Target, a DUF1844 domain-containing protein from Microvirga: MTDSAALCANETSEELQGQPEPSGLPLTPQALIDVLIDIDLAYERKCKELSKSNLGATLQYHLLEKLRVQHSEQREPFAQRLIALQDELKAKGDS

Starting design, a 63-residue minibinder: MERIAARMVREFKRENAGKSEELLDEFERIMRNAARRMPHASPRMALSRFGEIIEFFGRRLAN

Every structure and outcome here reflects how a prediction model sees the interface, and none comes from a laboratory measurement.

## Candidate 1: E26D

The starting design is the first template, the best design so far. What happens when E26D shortens an acidic side chain in its second helix?

Result: Predicted binding is weaker. Glu26 only grazes the target's Pro29, and Asp26 has no lasting contact. Farther away, the binder's Arg59 loses its hydrogen bond to the target's Gln86. The small local change does not readily explain the outcome.

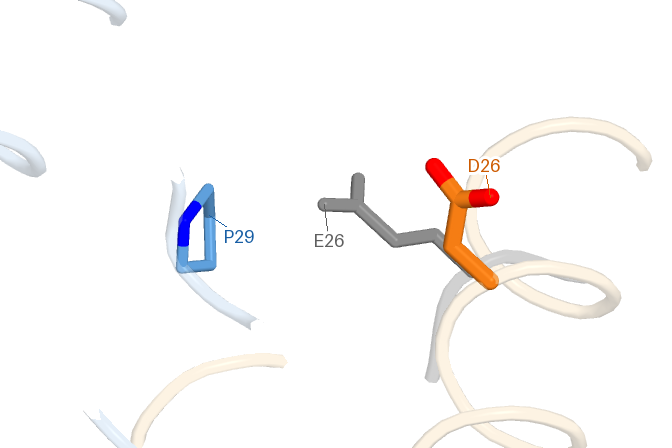
E26D near the target's Pro29, with the old side chain gray, the new one orange and target residues blue. The close-ups each come from a single predicted structure, whose polar contacts are dashed; the description keeps to bonds found in a majority of the models.

## Candidate 2: M45R

How does the binder fare with M45R, which puts a positive charge in its third helix?

Result: The modelled interaction gets much weaker. Met45 rests against the target's Asp40 and Glu44, so arginine might seem a natural partner, yet the candidate has no reliable bound arrangement. Acidic residues also have nonpolar carbons, and methionine's fit against these may matter more than charge pairing.

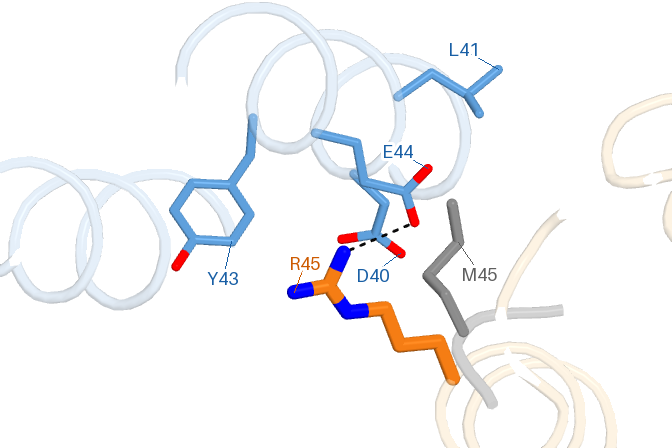
M45R with the target's Asp40, Leu41, Tyr43 and Glu44.

## Candidate 3: M38K

What does M38K do in the loop between the binder's second and third helices?

Result: It scores far below the template. Met38 lies against the target's Ile37, whereas with Lys38 the model cannot place the binder with confidence. Lysine is similarly long and flexible, but its charged tip probably makes a poor neighbor for a hydrophobic side chain.

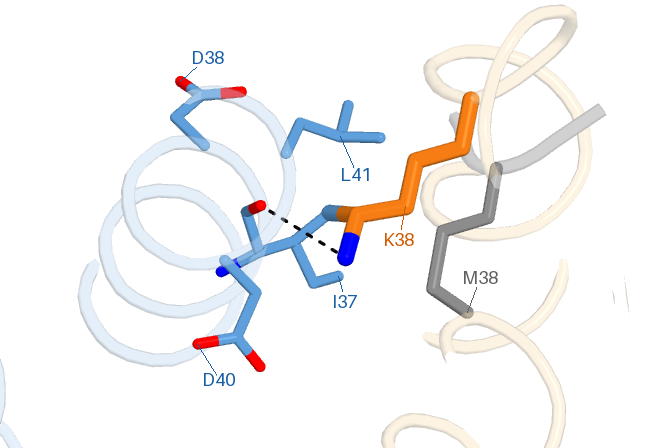
M38K with the target's Ile37, Asp38, Asp40 and Leu41.

## Candidate 4: N33R

What follows from N33R, a longer, charged side chain in the binder's second helix?

Result: Predicted binding is stronger, and this candidate becomes the template. Asn33 hydrogen-bonds to the target's Asp34; Arg33 forms a salt bridge with it and lies along both Asp34 and Gln30. The binder's Arg37 also trades packing against Asp34 for a hydrogen bond to its backbone. In this template, the added reach and charge may suit the acidic patch.

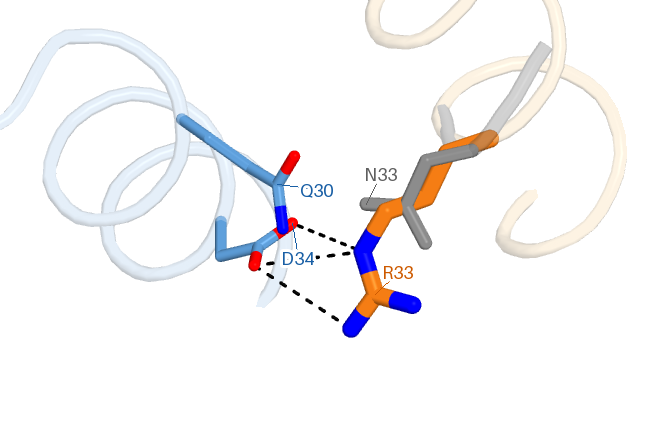
N33R with the target's Gln30 and Asp34.

## Candidate 5: R37N

One turn along the same helix, what is the effect of R37N?

Result: This replacement is predicted to be very harmful, leaving the binder's placement uncertain. Arg37 forms salt bridges with the target's Asp34 and Asp38, hydrogen-bonds to the Asp34 backbone and leans on Ile37. Short, neutral asparagine probably cannot span these residues, and it offers the acids no opposite charge.

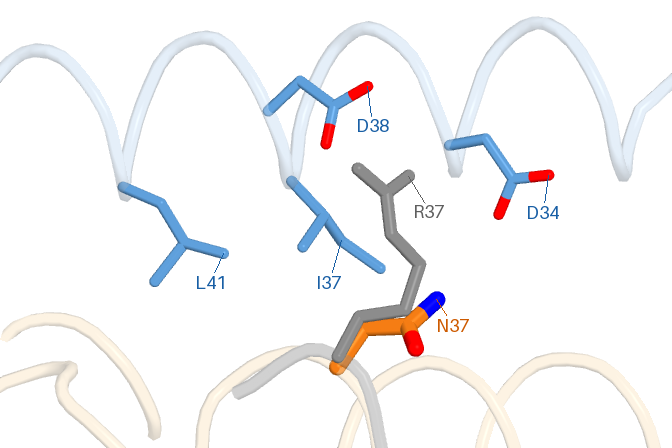
R37N with the target's Asp34, Ile37, Asp38 and Leu41.

## Candidate 6: R60H

Near the end of the binder's third helix, how does R60H compare?

Result: The candidate scores below the template. Both Arg60 and His60 touch the target's Leu89, while the binder's Glu52 loses contact with the target's Leu82. The contacts give no clear explanation, although a compact ring may adapt to this site less easily than a long, flexible chain.

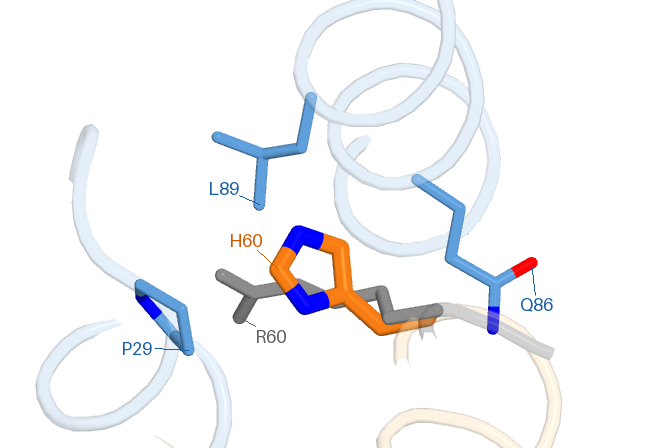
R60H with the target's Pro29, Gln86 and Leu89.

## Candidate 7: R60D

What if R60D reverses the charge at that position?

Result: The modelled interaction gets weaker. Arg60 lies against the target's Leu89, but Asp60 only brushes Leu89 and Lys90, probably because it is too short and polar to cover leucine. The binder's Phe56 gains contact with the target's Leu85 and Leu89, while Arg37 loses its bond to the target's Asp34 backbone and Arg59 its packing against the target's Gln86.

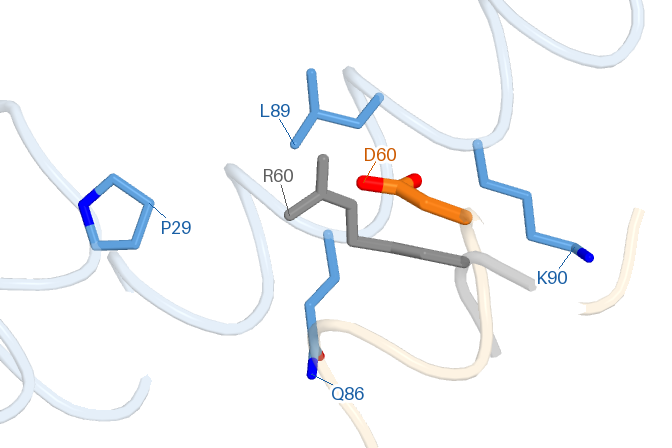
R60D with the target's Pro29, Gln86, Leu89 and Lys90.

## Candidate 8: E55M

What comes of E55M, which exchanges an acid for a hydrophobic residue in the binder's third helix?

Result: The replacement is predicted to be harmless but brings no clear gain, so the template keeps Glu55. Old and new side chains alike hardly reach the target's Gln86. With so little surface to meet, their chemistry seems to matter little.

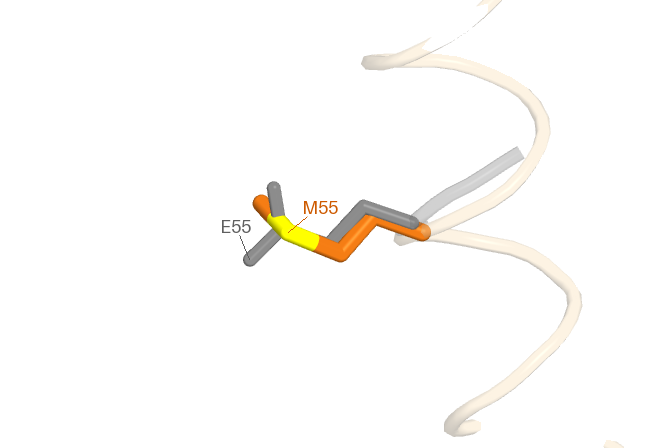
E55M, with no target residue close enough to be drawn.

## Candidate 9: A41F

How does the binder's loop respond when A41F adds an aromatic ring?

Result: Predicted binding is weaker. Ala41 skims the target's Leu41 and Glu44, and Phe41 presses against these and Asp40. However, the binder's Ser42 loses its hydrogen bonds to Glu44, and Glu52 its contact with the target's Leu82. The ring may displace the loop, costing more than the added surface returns.

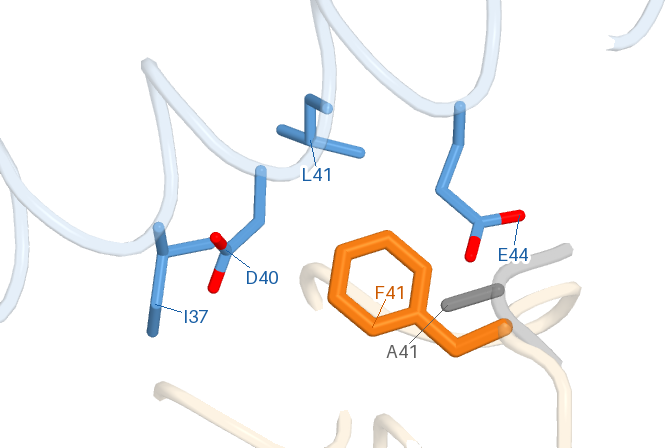
A41F with the target's Ile37, Asp40, Leu41 and Glu44.

## Candidate 10: E52R

What does E52R, a charge reversal midway along the binder's third helix, bring about?

Result: It scores far below the template and yields no dependable complex. Glu52 forms a salt bridge with the target's Arg75 and touches Leu82. Arginine would remove that attraction and put like charges together, a likely reason for the drop.

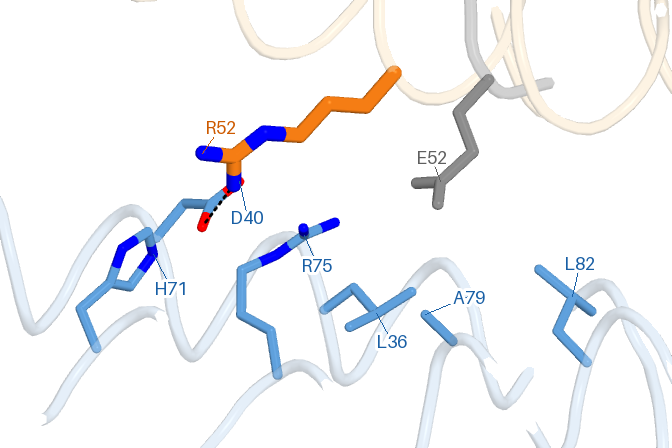
E52R with the target's Leu36, Asp40, His71, Arg75, Ala79 and Leu82.

## Candidate 11: M45H

Back at binder position 45, how does M45H fare?

Result: Predicted binding is much weaker. In this template Met45 meets the target's Asp40, Tyr43 and Glu44. His45 keeps Tyr43 and Glu44, even hydrogen-bonding to the latter, but loses Asp40. Among the other binder residues, Phe56 gains the target's Leu85 and Glu52 loses the target's Leu82. Together with M45R, this suggests that the site prefers flexible, nonpolar packing to polar bonding.

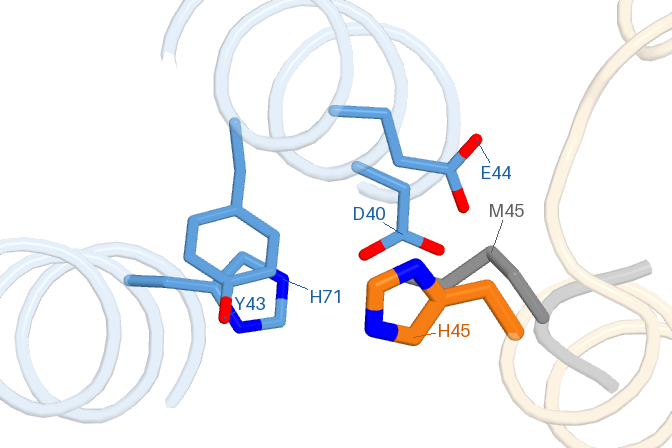
M45H with the target's Asp40, Tyr43, Glu44 and His71.

## Candidate 12: E52H

And what about E52H, which puts a mostly neutral ring at binder position 52?

Result: The modelled interaction gets much weaker, with no trustworthy placement for the binder. Histidine cannot reproduce the salt bridge from Glu52 to the target's Arg75. Since it does so poorly without arginine's full positive charge, losing the acid probably matters even apart from repulsion.

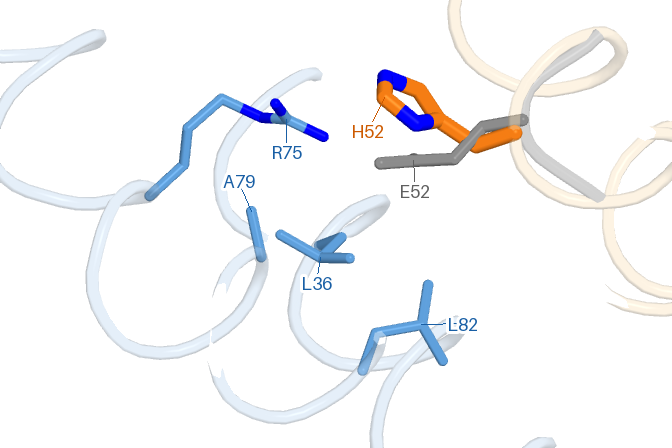
E52H laid onto the template's pose, with the target's Leu36, Arg75, Ala79 and Leu82.

## Candidate 13: I30T

What is the effect of I30T, a smaller, more polar residue in the binder's second helix?

Result: It is predicted to be harmful. Ile30 nestles against the target's Pro29, Gln30 and Ile33, of which Thr30 retains only Ile33. The binder's Arg37 shifts too, packing against the target's Asp34 but losing that residue's backbone and Ile37. Threonine keeps isoleucine's branching but probably lacks the nonpolar bulk to fill the site.

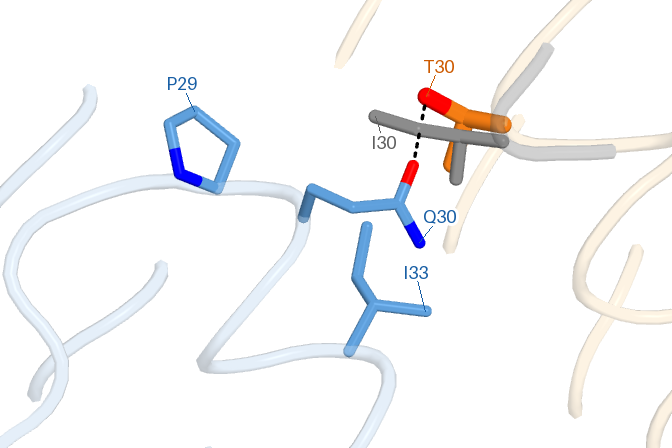
I30T with the target's Pro29, Gln30 and Ile33.

## Candidate 14: R49M

What happens when R49M removes a positive charge from the binder's third helix?

Result: The modelled interaction gets stronger, and Met49 joins Arg33 in the new template. Arg49 forms a salt bridge with the target's Asp40 but also sits near the like-charged Arg75. Met49 instead settles against the target's Leu36 and Ile37. Hydrophobic packing and relief from repulsion plausibly outweigh the lost salt bridge and the lost contact between the binder's Glu52 and the target's Leu82.

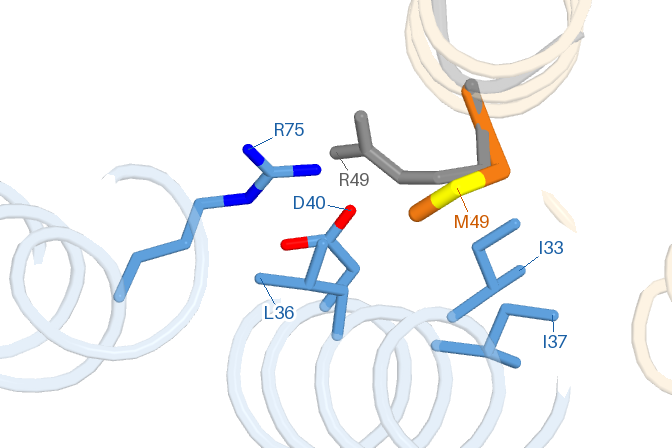
R49M with the target's Ile33, Leu36, Ile37, Asp40 and Arg75.

## Candidate 15: I30L

How does I30L compare, changing the shape of binder residue 30 but not its size?

Result: The candidate scores below the template. Leu30 keeps the target's Pro29 and Gln30 but loses Ile33, the very contact that threonine preserved. Isoleucine appears to combine enough bulk with branching close to the backbone, letting it cover the whole patch.

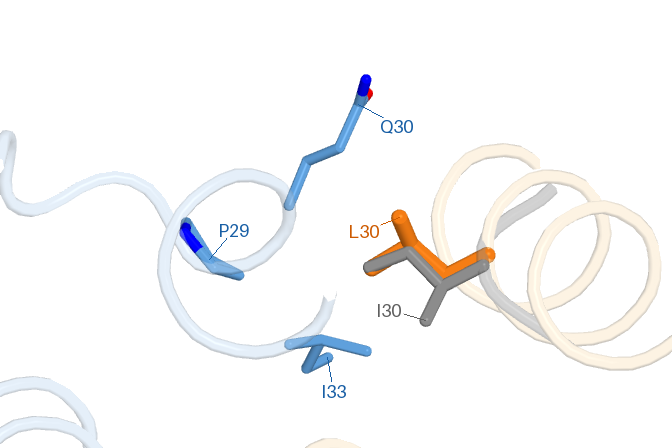
I30L with the target's Pro29, Gln30 and Ile33.

## Candidate 16: F56L

What does F56L do by exchanging a ring for a smaller branched chain in the binder's third helix?

Result: Predicted binding is stronger, so Leu56 is carried into the template. Phe56 touches the target's Pro29, Leu82 and Gln86, with a backbone hydrogen bond to Gln86. Leu56 gives up Pro29 and that bond but adds Ile83. The binder's Arg60 now lies against Gln86 and hydrogen-bonds to it, while Arg59 stops packing there. The smaller side chain may let the helices sit together more snugly.

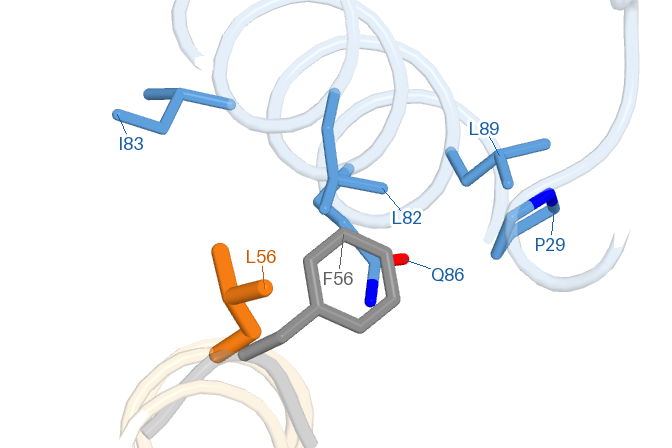
F56L with the target's Pro29, Leu82, Ile83, Gln86 and Leu89.

## Candidate 17: R60Y

With Leu56 in place, how does the binder take to R60Y?

Result: It scores far below the template. Tyr60 still touches the target's Leu89 but loses arginine's packing and hydrogen bond with Gln86. The binder's Leu56 also loses the target's Ile83, and Ala62 its bond to the target's Lys90, despite new contacts from the binder's Phe57 and Arg59. As with histidine, reaching Leu89 is not enough, and arginine's flexible length may be what fits.

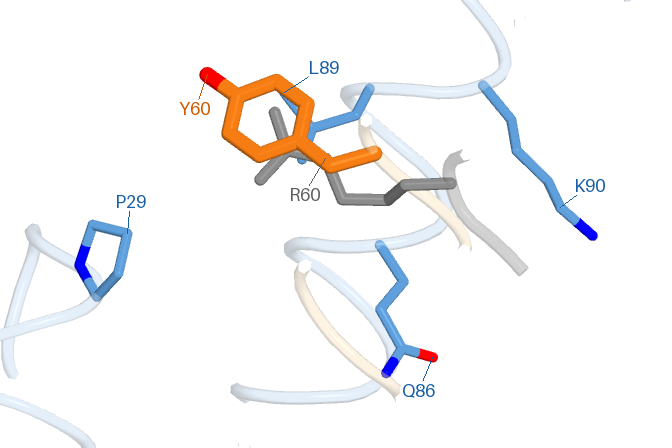
R60Y with the target's Pro29, Gln86, Leu89 and Lys90.

## Candidate 18: R33N

What happens when R33N restores the original residue at binder position 33?

Result: Predicted binding is about the same, and the template keeps Arg33. Asn33 replaces the salt bridge to the target's Asp34 with a hydrogen bond and loses Gln30, while the binder's Arg37 regains packing against Asp34. Arginine's earlier advantage therefore seems to depend on context, and may have faded once Met49 and Leu56 arrived.

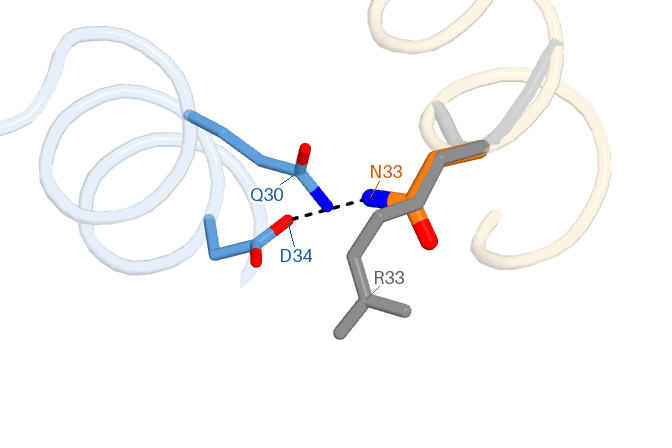
R33N with the target's Gln30 and Asp34.

## What the predictions favor

The best design is candidate 16, which combines N33R, R49M and F56L. Its modelled interface is confident, and it scores far above the starting design.

Final sequence: MERIAARMVREFKRENAGKSEELLDEFERIMRRAARRMPHASPRMALSMFGEIIELFGRRLAN

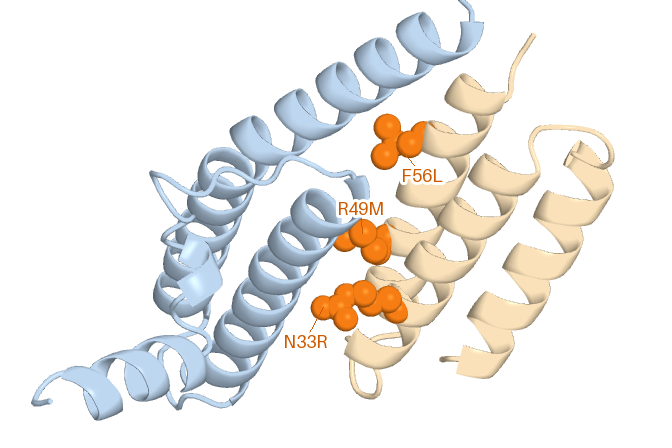
The final complex, with the target pale blue, the binder pale orange and side chains that differ from the start as orange spheres.

The predictions favor well-fitted nonpolar side chains on the binder: Ile30 against the target's Pro29, Gln30 and Ile33; Met38 against Ile37; Met45 against Asp40, Leu41 and Glu44; Met49 against Leu36 and Ile37; and Leu56 against Leu82, Ile83 and Gln86. The binder's Ile53 also meets the target's Ile33, though no replacement tests it.

They also favor specific charged residues on the binder: Arg37 for the target's Asp34 and Asp38, Glu52 for its Arg75, and Arg60 for its Gln86 and Leu89. Binder position 33 accepts arginine or asparagine in the final setting, and position 55 tolerates glutamate or methionine.

The predictions argue against polar replacements for the binder's Met38 or Met45, positive charge near the target's Arg75, shortening the binder's Glu26 or Arg37, and rings or an acid at position 60. They favor keeping binder position 41 small, so that neighboring Ser42 can hydrogen-bond to the target's Glu44.